The binder covers a largely helical surface on a colicin immunity protein from the Rhizobium/Agrobacterium group. Two helices and nearby loops offer a mix of aromatic, polar and charged side chains, and the 85-residue minibinder lays its four-stranded sheet and loops across them. Every structure and binding effect here is a model prediction, not an experimental finding.

Target sequence: MSIYGHWEVHVDAEDFFRMKRISITPDAAVEVCRLATERGLLISRIEGGLGDARGFESRLDCIWDGDDPPVDCHRMHQNNFHAATYVREKAGSHNAFVILAVPFDRTG

Starting binder sequence: MKRKYKQILLVIFENEKGETVWVKDTFIYDEKKDEWEVLDVESNDKELAKKLFELIKKDPNGQHPLPEGYKFKGAYLLEEIIIEN

Each round makes one or more swaps in the current lead, the best binder so far, and is judged against it.

Q: What does L9N do in the binder's first strand?

A: The design ranks lower. Leu9 rests against the target's His77, while the Asn9 variant cannot be placed on the target with confidence. A polar amide is probably a poor substitute for leucine's hydrophobic contact with the ring. The starting design stays.

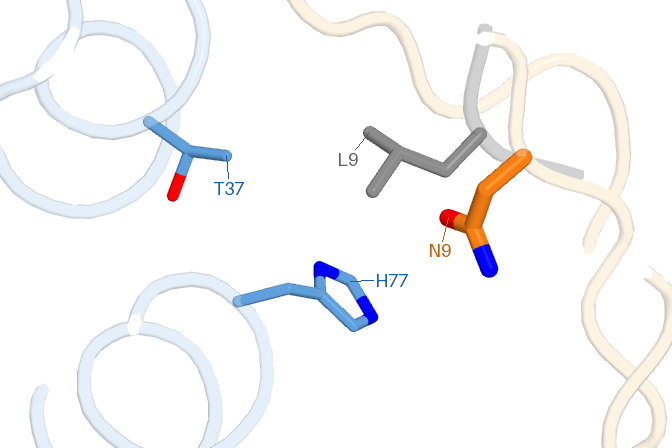
L9N near target Thr37 and His77, with the old side chain gray, the new one orange and target residues blue. In every panel, a dashed line is a polar contact in that particular model; the text follows the consensus of the predictions, so the two can differ.

Q: How does A75G, in the fourth strand, fare?

A: It is predicted to be very harmful and is dropped. Ala75 sits against the target's Thr37, and with Gly75 no reliable pose emerges. Glycine removes the methyl group and makes a strand more flexible, either of which could explain the loss.

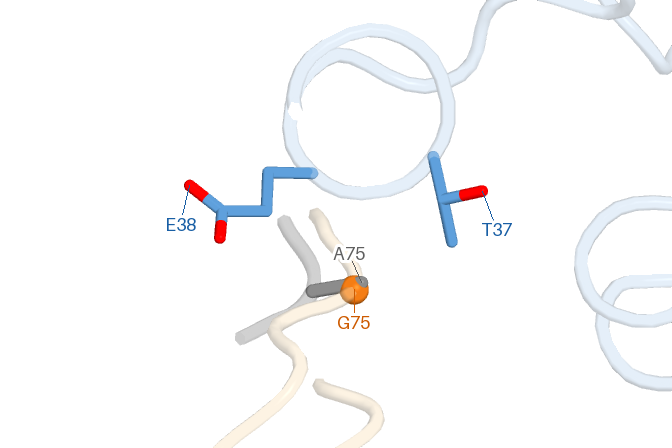
A75G laid onto the earlier pose, beside target Thr37 and Glu38.

Q: What happens when Y29V and E80F are combined?

A: The modelled interface deteriorates sharply, so neither is kept. In the second strand, Tyr29 lies against the target's Phe81 and His82; in the fourth, Glu80 only grazes target Arg34 and Phe81. The variant's placement is uncertain. Losing the aromatic contact is a plausible cause, but the swaps cannot be separated.

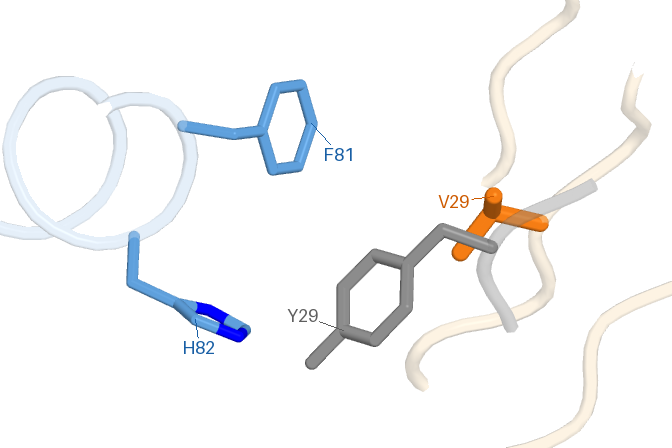
Y29V laid onto the earlier pose, beside target Phe81 and His82.

Q: What comes of Y76H in the fourth strand?

A: A large predicted gain. Both Tyr76 and the smaller His76 make only glancing contact with the target's Glu38, so the contacts do not explain it. This variant becomes the current lead.

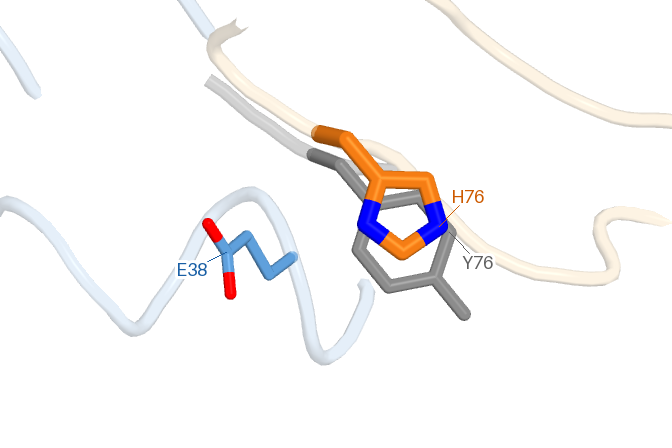
Y76H beside target Glu38.

Q: How do D25N, Q63V and A75H perform together?

A: They are computed to be unfavorable and are discarded. In the second strand, Asn25 loses Asp25's faint contact with target His74. Loop residue Val63 lies against target Val71, Asp72 and Arg75, but lacks Gln63's hydrogen bond to the Asp72 backbone. His75 keeps target Thr37 and adds His77. Elsewhere, binder Phe27 leaves target His77, Tyr29 leaves target His82, and Glu80 loses a salt bridge to target Arg34. The added contacts apparently fail to repay the losses.

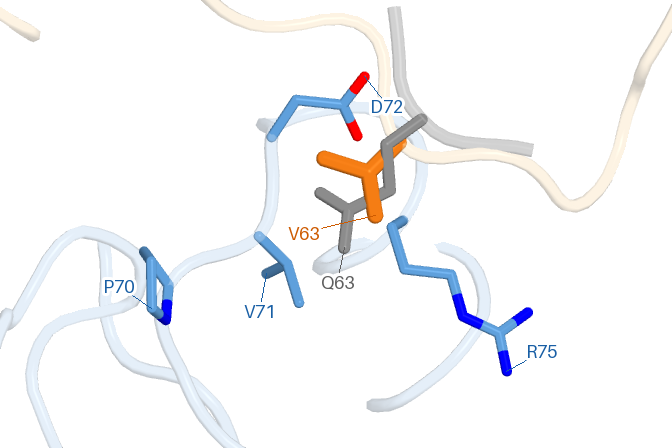
Q63V with target Pro70, Val71, Asp72 and Arg75.

Q: What is the effect of L9V in the first strand?

A: The design ranks far lower, and Leu9 stays. The model finds no dependable pose with Val9. Valine is hydrophobic but shorter than leucine and may not reach the target's His77. Together with the asparagine result, this suggests that both length and hydrophobicity matter here.

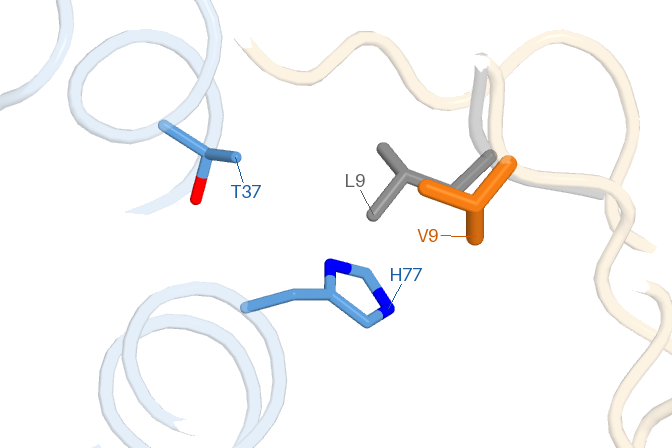
L9V laid onto the earlier pose, near target Thr37 and His77.

Q: What do F27W and G74N do as a pair?

A: The modelled interface improves. In the second strand, Phe27 contacts the target's His74 and His77, whereas Trp27 lies against His74 alone. In the fourth, Asn74 merely brushes target Glu38, as Gly74 does. Binder Gln63 settles against target Asp72, while binder Trp36 and Phe72 lose target His82 and Met76, respectively. The broader ring may suit His74, or replacing glycine may steady the strand. Both swaps enter the current lead.

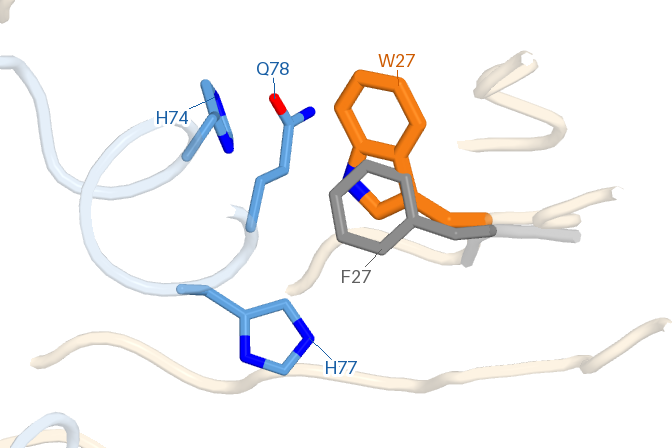
F27W with target His74, His77 and Gln78.

Q: How does the binder fare with Q63L and F72Y?

A: The result is a large predicted loss, and neither is kept. Leu63 touches target Val71 and Arg75 but cannot make glutamine's hydrogen bond to the Asp72 backbone. In the fourth strand, Phe72 nestles among target Arg39, Gly40, Cys73 and Phe104. Tyr72 trades Arg39 for Met76 and hydrogen-bonds to the backbone of target Thr37 and Glu38, while binder Ala75 loses its backbone bond to Glu38. The new hydroxyl may compete with that existing bond.

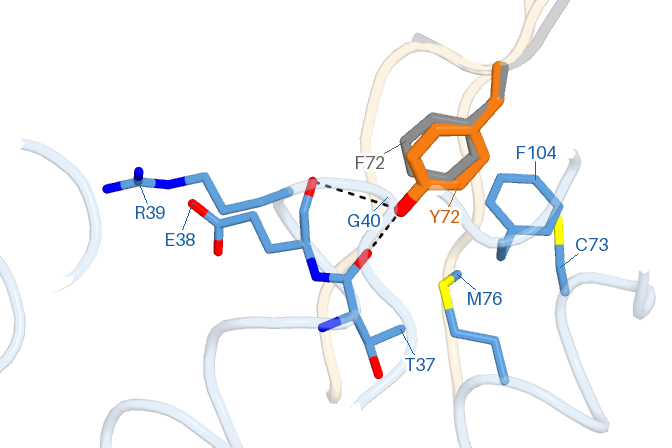
F72Y with target Thr37, Glu38, Arg39, Gly40, Cys73, Met76 and Phe104.

Q: And with D25Q and F72Y?

A: This pair is computed to be strongly unfavorable and is set aside. Gln25 skims target His74, where Asp25 has no steady contact. Tyr72 again bonds to the target's Thr37 backbone and leaves Arg39, and binder Ala75 again loses its bond to target Glu38. Hydrogen bonds appear to target His74, Gln78 and His82, while one to Arg75 disappears. The repeated pattern casts suspicion on tyrosine without isolating it.

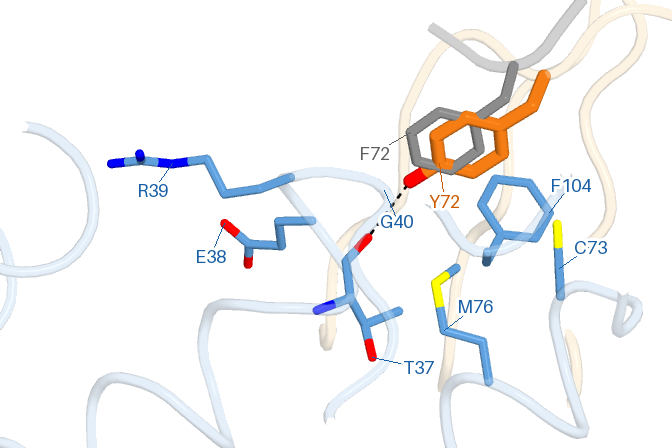
F72Y among target Thr37, Glu38, Arg39, Gly40, Cys73, Met76 and Phe104.

Q: What does the charge reversal E31K do in a binder loop?

A: It is predicted to be harmful, so Glu31 stays. Glu31 lightly touches the target's Thr85. Lys31 forms a salt bridge with target Glu89, and binder Trp36 gains a hydrogen bond to target His82. These contacts do not explain the loss, though an exposed salt bridge often contributes little because water competes for both charges.

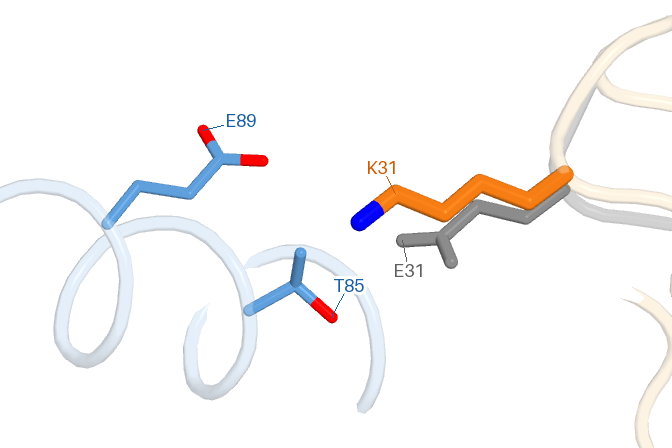
E31K with target Thr85 and Glu89.

Q: What follows from Q63A, F72Y and A75G together?

A: The variant ranks lower and is not kept. Ala63 gives up target Val71 and the hydrogen bond to Asp72. Tyr72 once more bonds to target Thr37 and leaves Arg39. Gly75 only grazes target Thr37 and Glu38, without the backbone bond. Binder Pro60 and His64 gain bonds to target Gln78 and His74, respectively. The loss is milder than in earlier rounds with F72Y or A75G, so effects probably depend on the surrounding sequence.

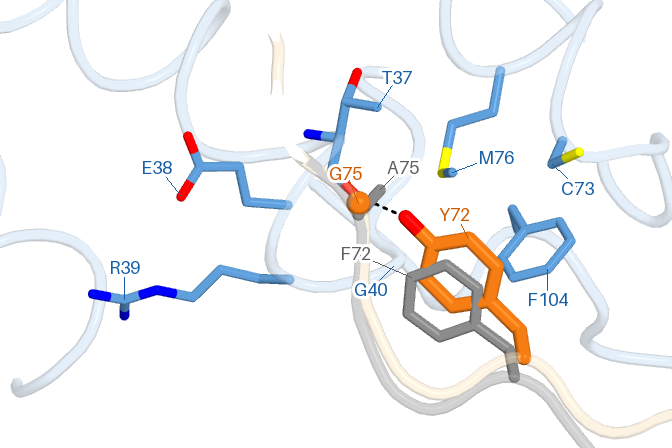
F72Y and A75G with target Thr37, Glu38, Arg39, Gly40, Cys73, Met76 and Phe104.

Q: How do Y29H, D34T and N61H turn out?

A: The modelled interface deteriorates greatly, and all are dropped. His29 keeps target Phe81 but loses Tyr29's hydrogen bond to His82. In the third strand, Thr34 is marginal at target Gln78 and His82, much as Asp34 is at His82. In a loop, His61 loses Asn61's backbone hydrogen bond with target Arg75. The pose shifts, and binder Trp36 comes away from target His77, Gln78 and Phe81. Unseating that large ring probably matters, whichever swap causes it.

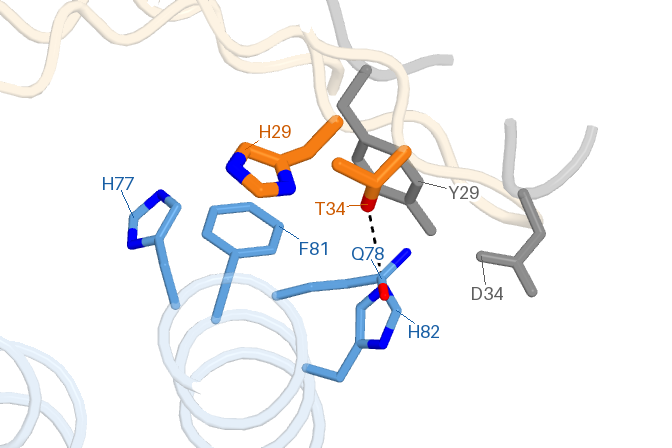
Y29H and D34T with target His77, Gln78, Phe81 and His82.

Q: What does F72W do on its own?

A: It gives a predicted loss, and Phe72 stays. Trp72 retains target Arg39, Gly40 and Phe104 but exchanges Cys73 for Glu38. Binder Ala75 loses its backbone bond to target Glu38, and Gln63 lies less closely against target Asp72, although Pro60 gains a bond to target Gln78. The larger ring seems to fit this niche less well and to disturb its neighbors.

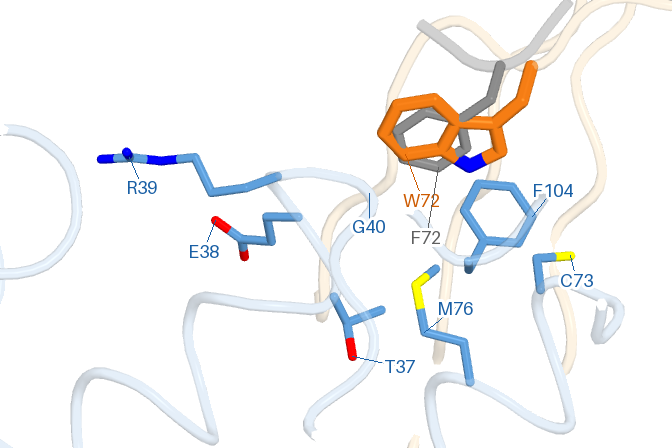
F72W with target Thr37, Glu38, Arg39, Gly40, Cys73, Met76 and Phe104.

Q: What is the outcome of K2R, L10K and D34F?

A: The combination is predicted to be helpful. In the opening loop, Lys2 hardly reaches the target's Glu89, but Arg2 lies against it in a salt bridge. Phe34 covers target His82 and Thr85, offering a broad nonpolar face that Asp34 lacks. Neither Leu10 nor Lys10, in the first strand, steadily contacts the target. Binder Glu31 now hydrogen-bonds to target Thr85 and pairs with Arg88. Fuller coverage of this end of the helix seems to outweigh lost contacts from binder Tyr5 to target Phe81 and from Gln63 to target Asp72. All three swaps join the current lead.

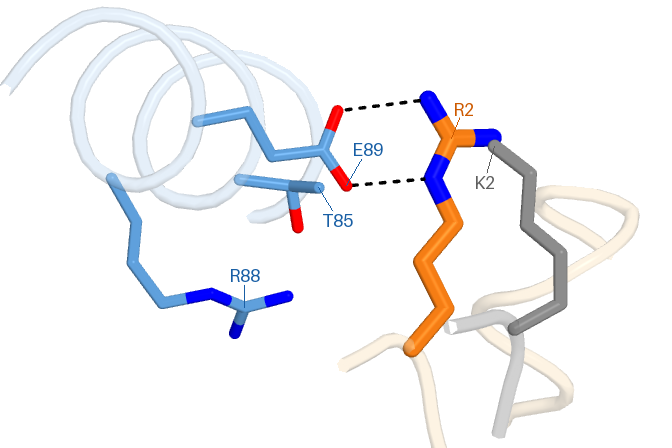
K2R with target Thr85, Arg88 and Glu89.

Q: How do N61L and L77K compare with the current lead?

A: They rank lower and are left out. Leu61, like Asn61, only brushes target Arg75 and Gln78. In the fourth strand, Lys77 keeps Leu77's backbone bond to target Glu38, but loses Phe81 and brings a positive charge near target Arg34, which probably repels it. Other binder residues gain contact with Phe81, yet Ala75 loses its hold on target Thr37 and Glu38, and Phe34 leaves target Thr85.

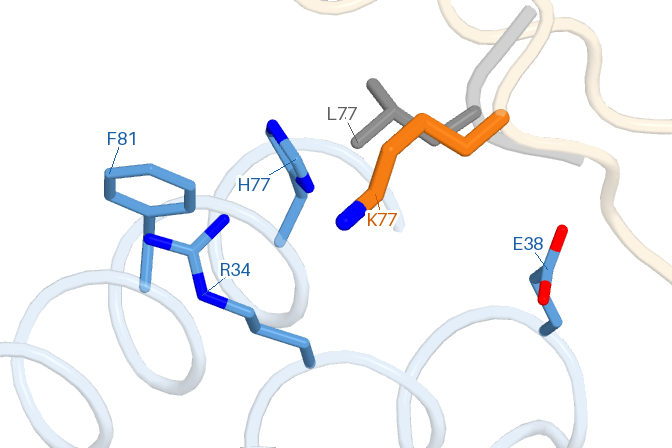
L77K with target Arg34, Glu38, His77 and Phe81.

Q: What do Q63K and N74R bring?

A: The pair is computed to be unfavorable and is not carried forward. Lys63 only skirts target Pro70 and Asp72, losing glutamine's Val71 contact and its hydrogen bond to the Asp72 backbone. Arg74, like Asn74, scarcely meets target Glu38. Binder Trp36 loses target His77 and Phe81, although binder Tyr5 and Glu80 reach Phe81. Neither new positive charge forms a salt bridge with the nearby acid.

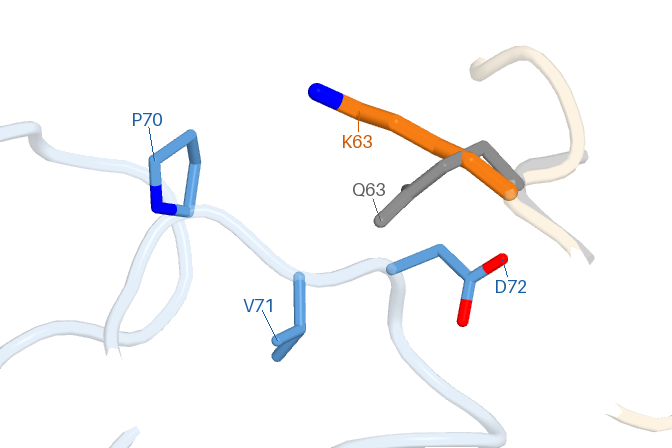
Q63K with target Pro70, Val71 and Asp72.

Q: What does R2M do in the opening loop?

A: It is predicted to be very harmful, so Arg2 stays. Uncharged Met2 has no lasting target contact, and the salt bridge to target Glu89 is gone. Binder Glu31 also loses target Thr85 and Arg88, while Tyr5 regains target Phe81 and His64 adds a bond to target Asp72. Arginine appears to support a small polar network beyond its own ion pair.

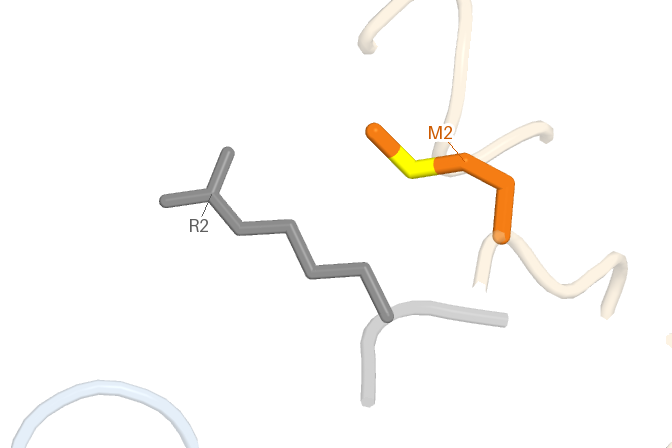
R2M, with the old binder laid onto the new pose and no target residue close enough to be drawn.

The best design overall carries K2R, L10K, F27W, D34F, G74N and Y76H. It ranks far higher than the start, and its interface is predicted with confidence.

Final binder sequence: MRRKYKQILKVIFENEKGETVWVKDTWIYDEKKFEWEVLDVESNDKELAKKLFELIKKDPNGQHPLPEGYKFKNAHLLEEIIIEN

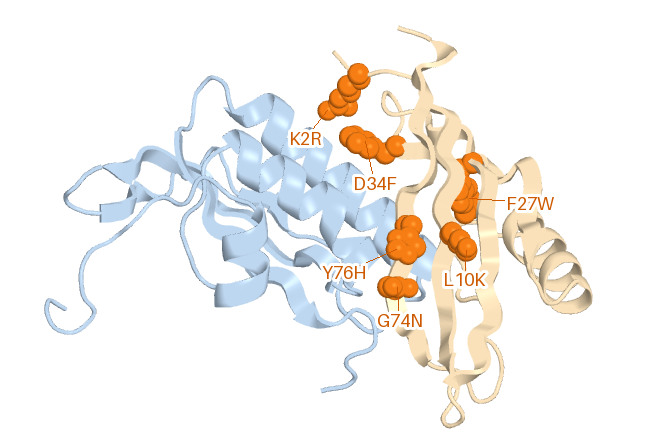
The final complex, with the target pale blue, the binder pale orange and side chains that differ from the start as orange spheres.

Along the target's helix from Cys73 to Thr85, the predictions favor hydrophobic and aromatic cover: binder Val11 and Phe13 on Cys73, Trp27 on His74, Leu9 on His77, Tyr29 and Leu77 on Phe81, Trp36 across His77, Gln78 and Phe81, and Phe34 on His82 and Thr85. At the edges they favor polar partners: binder Arg2 for target Glu89, Glu31 for Thr85 and Arg88, and Gln63 for the Asp72 backbone. Beside the other helix, they favor binder Phe72 in the niche at target Gly40 and Phe104, and Ala75 against Thr37 with its backbone bond to Glu38 intact. Histidine is favored over tyrosine at binder position 76, for reasons the contacts leave open.

On the binder, the predictions argue against a shorter or polar residue at 9, glycine at 75, tryptophan at 72, lysine at 31 and losing the charge at 2. Tyrosine at 72, replacements for Tyr29 or Gln63, and a positive charge near target Arg34 also look unfavorable, though these were tested only in combination. An added hydrogen bond or salt bridge does not by itself bring a predicted gain, especially when it displaces contacts already in place.